Scientist: The target is a bacterial YaeQ family protein: MALSARICKAELNVIDMDRHYYQQHSLTLAQHPSETDERLMVRLLVFALQASESLTFTKGLSTDDEPDLWQKSLSDDIELWIELGLPSEKRLKKASGRSQQVIVYTYGSGSAEMWWKQMEAPLARFKNISVFHIDTETTEALSKLVQRNMDVQISLQDGEVTWDSGEKNLSFTPEKLR
The starting minibinder has 73 residues: NESEDERIKEKEMQRMMKRMQEYLKEYKASKDPEERAELLKIIKFLLKGAAKRFGKNEEFKKFRKEILKELKQ

Predicted starting complex, target first:
């Protein structure tokens, strides 16, 4: 059979009491055949954590010149560059020079820990890069919730995230590494 | 499990109600029409989100009635 993207739709209700951001988002997520359910749900989660009226998904899996998500100004300046996973130092150096702010969301267990041990020192010189880690228990739980049509409410207060997909509720706090 | 889910929902409900009370206090204190309009929009958005999750919870039902009454003043 030919491989094609799975289309997932999410109605995302963002209640971010830390940023005072309150918005409904109707999202279409194209899941490339090489993209795991875990990565798909991390994309959706990170969208919610950094939500704004201008945050968008990119074609990040297919190009070296684009992040996974970004926010651009009306003048096409990159205000926010978001990387998911374990990007190289070279990639992050480029992102830092092109963007006002860069955020990395790592996930996974041993490889993410090893990545951070390698990257902590060389990233120290970049003042506009923040790094977060989403624990494996959370990303594994999220991966089991993938559906073609999702209705999700996400609330944030004091760094604690509550994810409600109707049948399951998750509560966790992303770890800030930098 | 169902017990953990109920604890998460209760914690979330209490947090949302507390935040709505804080916004209501700001709304009542504000003299700026634009600020008042934005606070009202936020409170209504939070009430809608809370109702989807907690609409049958008796504590929330009482809270909703009171906050809507306060918004009329």
């Amino acid at each position: 059979m030919a491989l094609s993207a799975r289309i997932c739709k999410a109605e995302l209700n963002v209640i971010d009491m830390d940023r005072h951001y309150y918005q409904q988002h109707s999202l279409t997520l194209a899941q490339h055949p090489s993209e795991t359910d875990e990565r798909l749900m991390v994309r959706l989660l990170v969208f919610a954590l950094q939500a704004s009226e201008s945050l968008t998904f990119t074609k990040g899996l297919s190009t070296d010149d684009e992040p996974d998500l970004w926010q651009k100004s009306l003048s096409d300046d990159i205000e926010l560059w978001i990387e998911l996973g374990l990007p190289s130092e070279k990639r992050l150096k480029k992102a830092s020079g092109r963007s006002q702010q860069v955020i990395v969301y790592t996930y996974g267990s041993g490889s993410a820990e090893m990545w951070w041990k390698q990257m902590e020192a060389p990233l120290a010189r970049f003042k506009n890069i923040s790094v977060f880690h989403i624990d494996t228990e959370t990303t594994e739980a999220l991966s089991k919730l993938v559906q073609r049509n999702m209705d999700v409410q996400i609330s944030l207060q004091d760094g604690e995230v509550t994810w409600d997909s109707g049948e399951k509720n998750l509560s966790f706090t992303p770890e800030k590494l930098r | 499990n169902e017990s953990e889910d109920e604890r998460i929902k209760e914690k979330e409900m209490q947090r949302m109600m507390k935040r709505m009370q804080e916004y209501l206090k700001e709304y009542k204190a504000s003299k700026d029409p634009e600020e008042r309009a934005e606070l009202l929009k936020i409170i209504k958005f939070l009430l809608k989100g809370a109702a989807k999750r907690f609409g049958k919870n008796e504590e929330f039902k009482k809270f909703r009635k009171e906050i809507l009454k306060e918004l009329k003043q």
Where does the binder sit?

Colleague: Two of its helices lie against target strands around N13–I15, H20–Q24, D151–D164 and N169–S171, plus loop residues M17 and S165–K168. The surface is mixed: I15 and Y22 offer greasy contact, while D151, E160 and D164 carry negative charge. The structures are computed too, and no assay has been run: every effect on binding here is a model's prediction.

Scientist: Start with the double mutant Y23R+K52Y. Characterise its effect on binding to the target.

Colleague: In the parent sequence, Y23 on helix 1 hydrogen-bonds and packs against the target's H20 and Y22, while K52 on helix 2 only grazes D151. Predicted binding suffers badly, so the parent sequence stands. The model finds no dependable placement for this mutant, so there are no new contacts to read, and the pairing hides which swap does the harm.

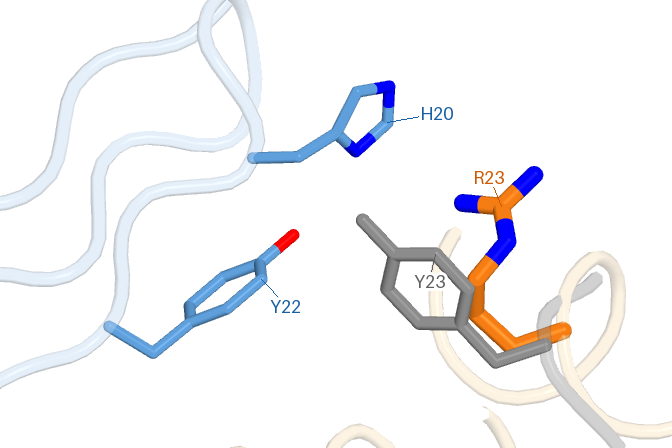
Close-up of Y23R near target residues H20 and Y22, with the old side chain gray, the new one orange and the target's residues blue. Here and below, any dashes link polar atoms that lie close in one sampled model; only those that persist from model to model count as bonds in the text.

Scientist: What happens to affinity for the target when R53Q is introduced?

Colleague: R53, on helix 2, forms a salt bridge with the target's D164 and a hydrogen bond with N169. Predicted affinity rises plainly, and Q53 joins the parent sequence. Q53 hydrogen-bonds to Q153 and D164 instead. Elsewhere, D5 gains a hydrogen bond to the backbone of N169, and I8 reaches L170. Since a salt bridge is lost, the contacts at position 53 don't readily explain the gain.

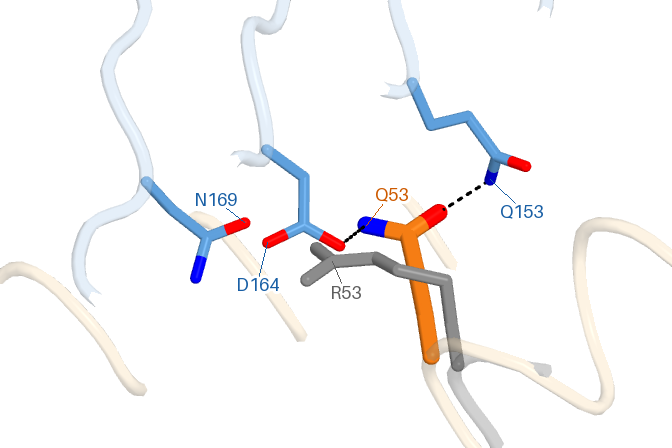
Close-up of R53Q with target residues Q153, D164 and N169.

Scientist: Does the A50V mutant enhance binding to the target?

Colleague: A50 is on helix 2, at the fringe of the interface, just brushing the target's Q153. No, predicted binding is about unaltered, and the parent sequence is kept. V50 makes no lasting contact. M16 regains I15, but E12 and Q53 each lose a hydrogen bond. The likely reason for so little change is that this side chain has little to do with the target.

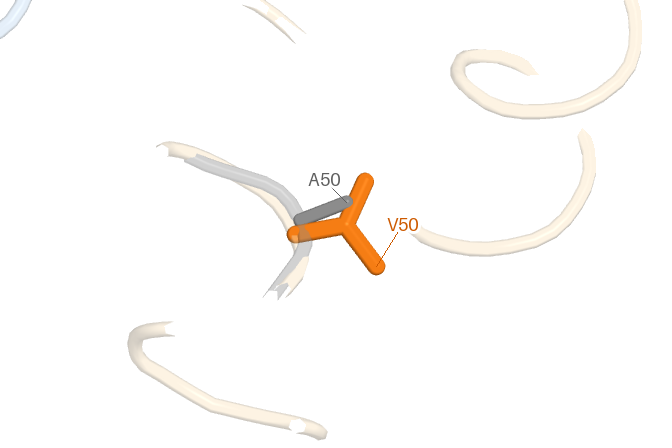
Close-up of A50V, with no target residue close enough to be drawn.

Scientist: Assume D5Y is introduced. Is binding predicted to drop?

Colleague: D5, near the start of helix 1, hydrogen-bonds to the side chain and backbone of the target's N169. Yes, a large drop is predicted, and D5 stays. Y5 still lies against N169 but loses both hydrogen bonds, and neighbouring I8 loses N169, L170 and S171. Tyrosine is bulkier and has no negative charge, so it probably fits this polar corner poorly.

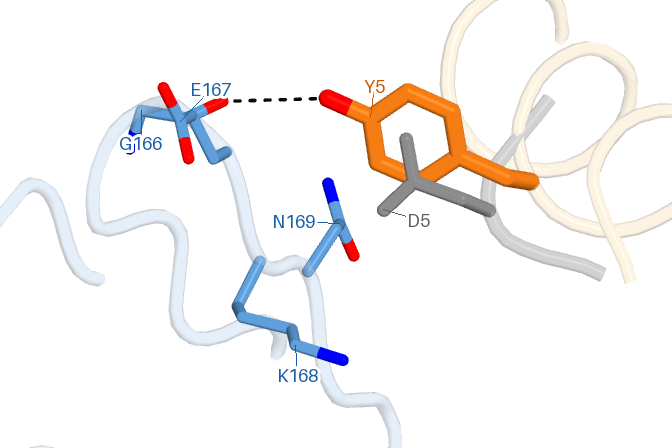
Close-up of D5Y with target residues G166, E167, K168 and N169.

Scientist: Now G49A. Characterise its effect on binding.

Colleague: G49 faces the target from helix 2, and its backbone hydrogen-bonds to Q153. Predicted binding improves plainly, so A49 is carried forward. A49 keeps that backbone bond, while F45 and L46 lose contact with I15. The contacts don't account for the gain; one inference is that alanine suits a helix better than flexible glycine does.

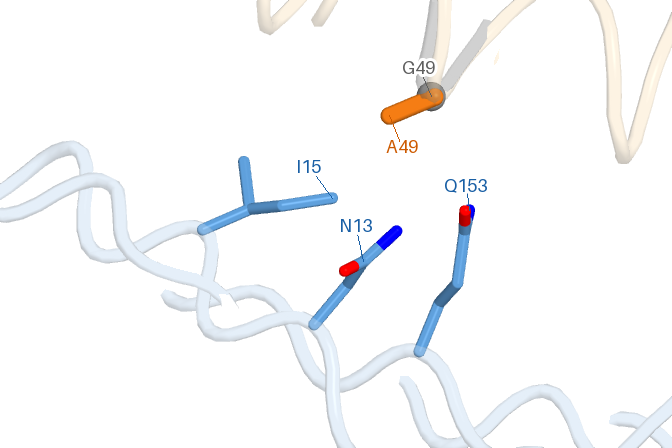
Close-up of G49A with target residues N13, I15 and Q153.

Scientist: What happens to affinity with K11R+R15I?

Colleague: Both sit on helix 1. K11 forms a salt bridge with the target's E160. R15 does too, and it also hydrogen-bonds to S155 and T162 and lies against M17 and Q157. Predicted affinity falls a long way, and the parent sequence is unchanged. R11 keeps its salt bridge; I15 keeps only the contacts with M17 and Q157. Isoleucine can't replace arginine's charge or hydrogen bonds, which may be the cause, though the swaps came together.

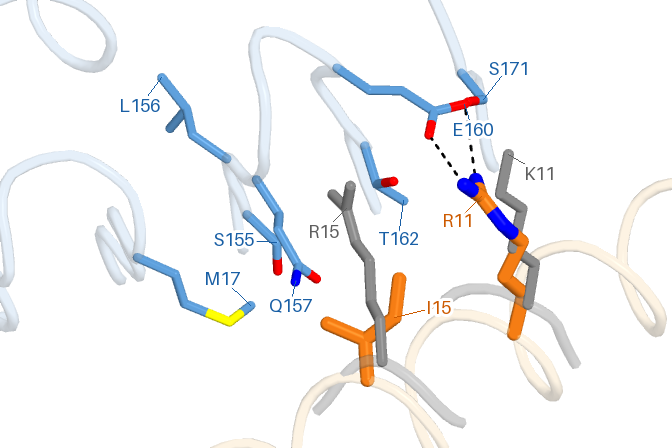
Close-up of K11R and R15I with target residues M17, S155, L156, Q157, E160, T162 and S171.

Scientist: Does the R19F+I42M mutant enhance binding?

Colleague: R19, on helix 1, hydrogen-bonds to the backbone of the target's M17 and covers its side chain. I42, on helix 2, rests on Y22. No, binding is predicted to be far weaker, and both residues stay. The model can't place this mutant reliably, so its contacts can't be read. Losing arginine's charge and hydrogen bond may matter, but neither swap is tested alone here.

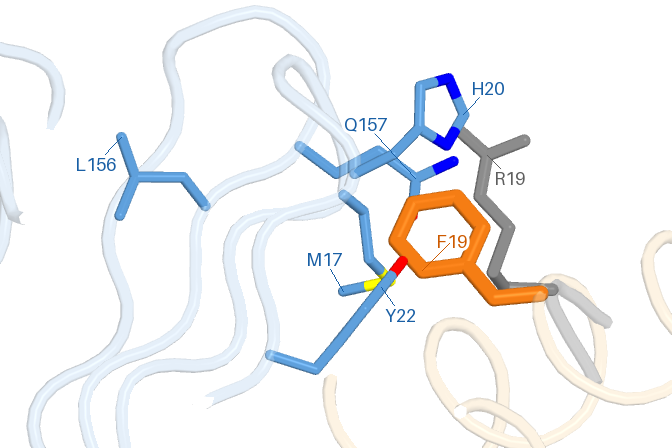
Close-up of R19F, laid onto the earlier design's pose, with target residues M17, H20, Y22, L156 and Q157.

Scientist: Assume K52G is introduced. Is binding predicted to drop?

Colleague: In the current parent sequence, K52 on helix 2 forms a salt bridge with the target's D151. Yes, a plain drop is predicted, so K52 remains. G52 has no side chain to reach the target, and A49 loses its backbone hydrogen bond to Q153. The likely cost is the positive charge that answered D151.

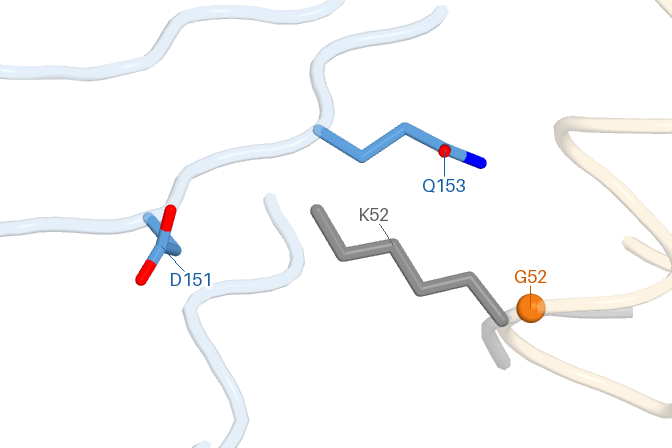
Close-up of K52G with target residues D151 and Q153.

Scientist: Back to position 23, this time with Y23V alone. Characterise the effect.

Colleague: Y23 still hydrogen-bonds to and packs against the target's H20 and Y22. Predicted binding is about unaltered, and the parent sequence keeps its tyrosine. V23 holds no steady contact, and R15 loses M17. Y23's contacts, though visible, probably add little.

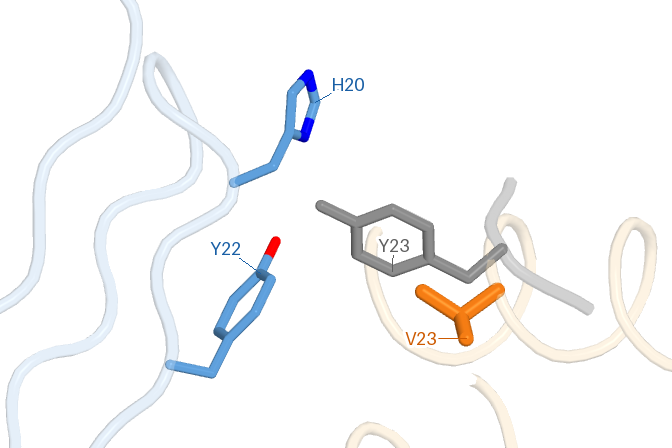
Close-up of Y23V with target residues H20 and Y22.

Scientist: What happens to affinity with E12Q+Q53R, which returns arginine to position 53?

Colleague: E12, on helix 1, hydrogen-bonds to the target's S155 and T162; Q53 does so to Q153 and D164. Predicted affinity rises plainly, and both swaps enter the parent sequence. Q12 keeps the same partners. R53 now forms salt bridges with both D151 and D164. Trading a negative charge for a neutral one and adding a positive one probably suits this acidic surface, but the credit can't be divided. Arginine also gave way to glutamine here earlier, so its value may depend on the rest of the design.

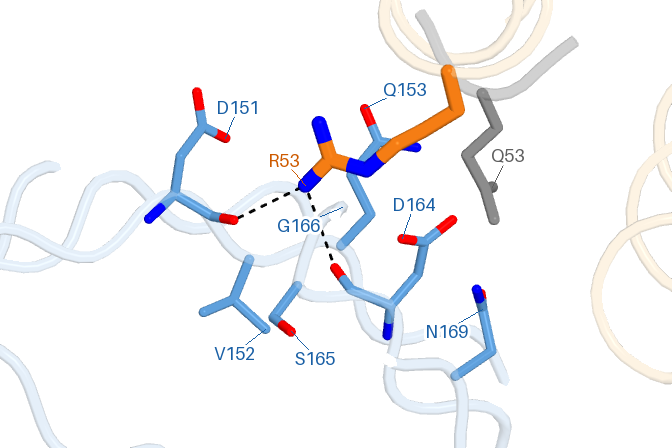
Close-up of Q53R with target residues D151, V152, Q153, D164, S165, G166 and N169.

Scientist: Does the Y23I mutant enhance binding?

Colleague: Y23 has the same partners, the target's H20 and Y22. No, predicted binding is about level, and the parent sequence stays. I23 makes no steady contact. R19 picks up a hydrogen bond to Y22 and L46 reaches I15, while D5 loses K168 and M16 loses M17. These small trades may simply cancel out.

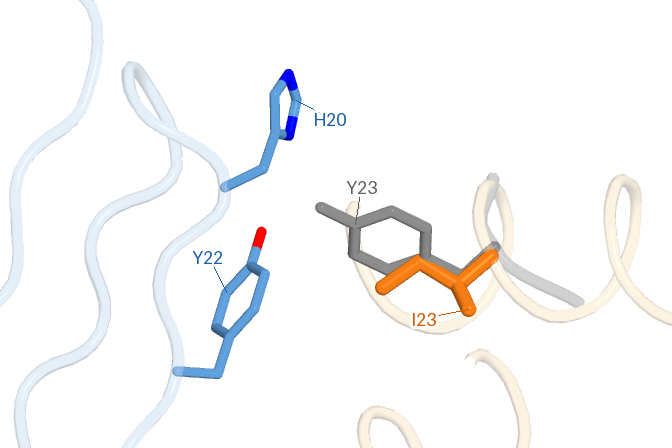
Close-up of Y23I with target residues H20 and Y22.

Scientist: Assume F45M is introduced. Is binding predicted to drop?

Colleague: F45, on helix 2, spreads over the target's N13, Y22, Q23 and Q24. Yes, a large drop is predicted, and F45 stays. M45 touches I15, Y22 and Q23, but the whole binder shifts, and D5 loses K168 and its hydrogen bonds to N169. Methionine is greasy too, so the missing aromatic ring is the likelier problem.

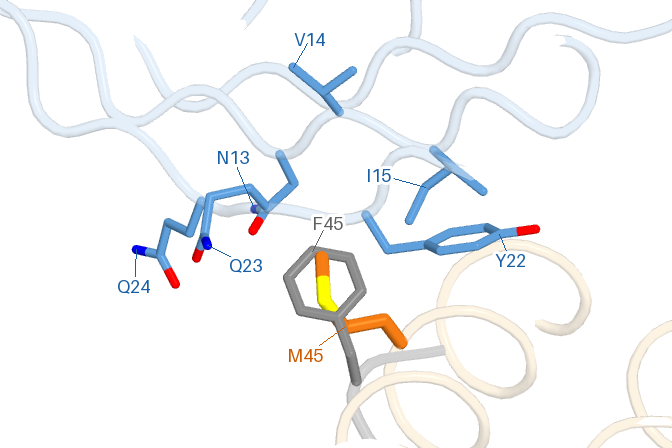
Close-up of F45M with target residues N13, V14, I15, Y22, Q23 and Q24.

Scientist: Characterise the effect of K9R+R19D.

Colleague: On helix 1, K9 only skims the target's N169, while R19 holds M17 through its backbone and side chain. Predicted binding suffers heavily, so neither swap is kept. R9 lies loosely near D164 and N169, and D19 has only faint contact with M17, H20 and Y22. D5 again loses its hydrogen bonds to N169. Reversing the charge at 19 is a plausible cause, but not an isolated one.

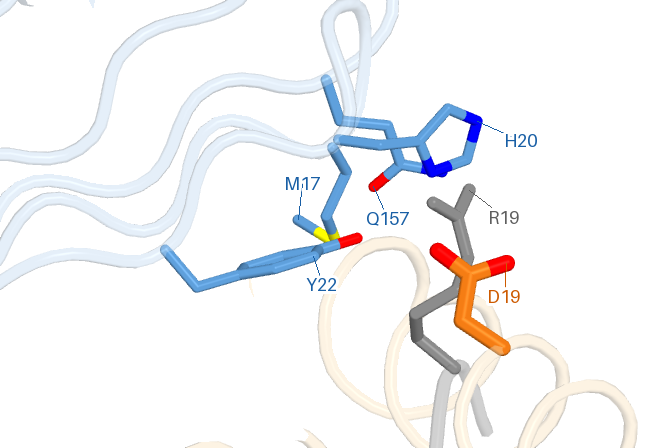
Close-up of R19D with target residues M17, H20, Y22 and Q157.

Scientist: What happens to affinity with Y23L?

Colleague: Once more the tyrosine's contacts with the target's H20 and Y22 are at stake. Predicted affinity holds about steady, and the parent sequence is unchanged. L23 finds no steady partner, and the small shifts elsewhere match those of Y23I. Valine, isoleucine and leucine all behave alike, which suggests that position 23 doesn't depend on its tyrosine.

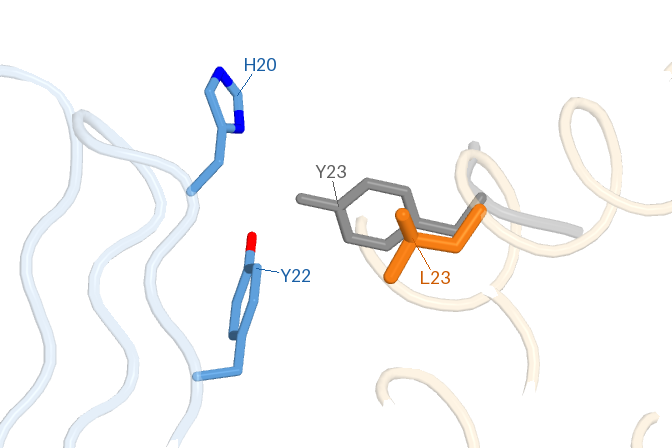
Close-up of Y23L with target residues H20 and Y22.

Scientist: Does the Y23Q+F45S mutant enhance binding?

Colleague: Y23 meets the target's H20 and Y22, and F45 covers N13, Y22, Q23 and Q24. No, binding is predicted to be much weaker, and the parent sequence stands. Q23 is only loosely near H20, and S45 keeps Y22 alone. Serine is small and polar, so it probably can't fill phenylalanine's place, though glutamine's share is unknown.

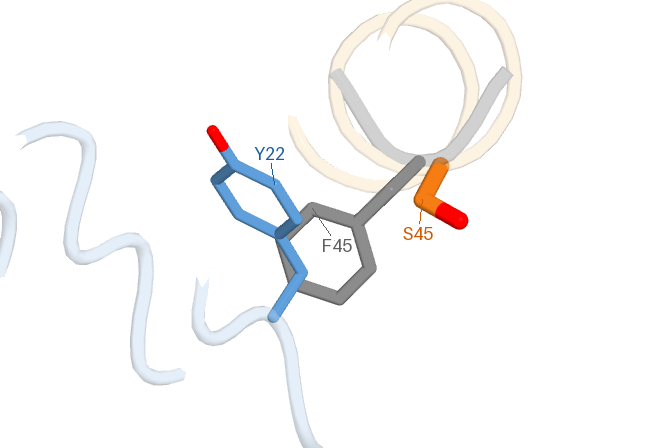
Close-up of F45S beside target residue Y22, with the old binder laid onto the new pose.

Scientist: Assume D5L+A49E is introduced. Is binding predicted to drop?

Colleague: D5 hydrogen-bonds to the target's N169 and lies against K168; A49 offers its backbone to Q153. Yes, a large drop is predicted, and both residues stay. The model gives no trustworthy placement. Leucine can't make aspartate's hydrogen bonds, and glutamate adds negative charge near an acidic surface; either could contribute.

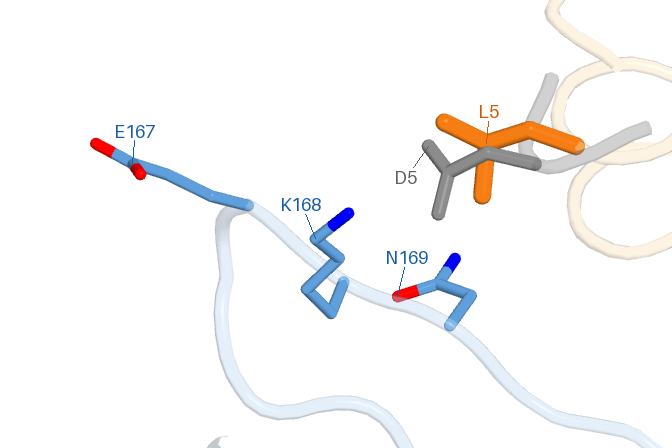
Close-up of D5L with target residues E167, K168 and N169.

Scientist: So which design comes out best overall?

Colleague: The parent sequence as it now stands. It differs from the start by E12Q and G49A, with arginine back at 53, and its predicted binding is far better than the start's: NESEDERIKEKQMQRMMKRMQEYLKEYKASKDPEERAELLKIIKFLLKAAAKRFGKNEEFKKFRKEILKELKQ

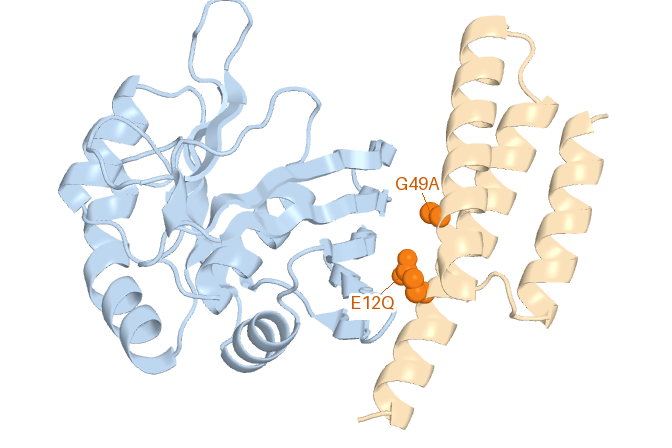
The whole final complex, with the target pale blue, the binder pale orange and the side chains that differ from the start as orange spheres.

Scientist: What does this target want from a binder?

Colleague: The predictions favor aspartate at 5, to hydrogen-bond with the target's N169; an aromatic phenylalanine at 45, over N13 and Y22 to Q24; and lysine at 52, facing D151. Each has a single swap behind it. Arginines at 15 and 19 look valuable for E160 and M17, but their losses came only in pairs. Alanine beats glycine at 49. At 53, glutamine and arginine have each won in different backgrounds, the latter alongside glutamine at 12, so that advice stays provisional.

Position 23 tolerates valine, isoleucine or leucine, and 50 accepts valine, so neither seems to carry the interface. What to avoid is tyrosine at 5, methionine at 45 and glycine at 52. More tentatively, avoid removing positive charge at 15 or 19, or adding negative charge at 49.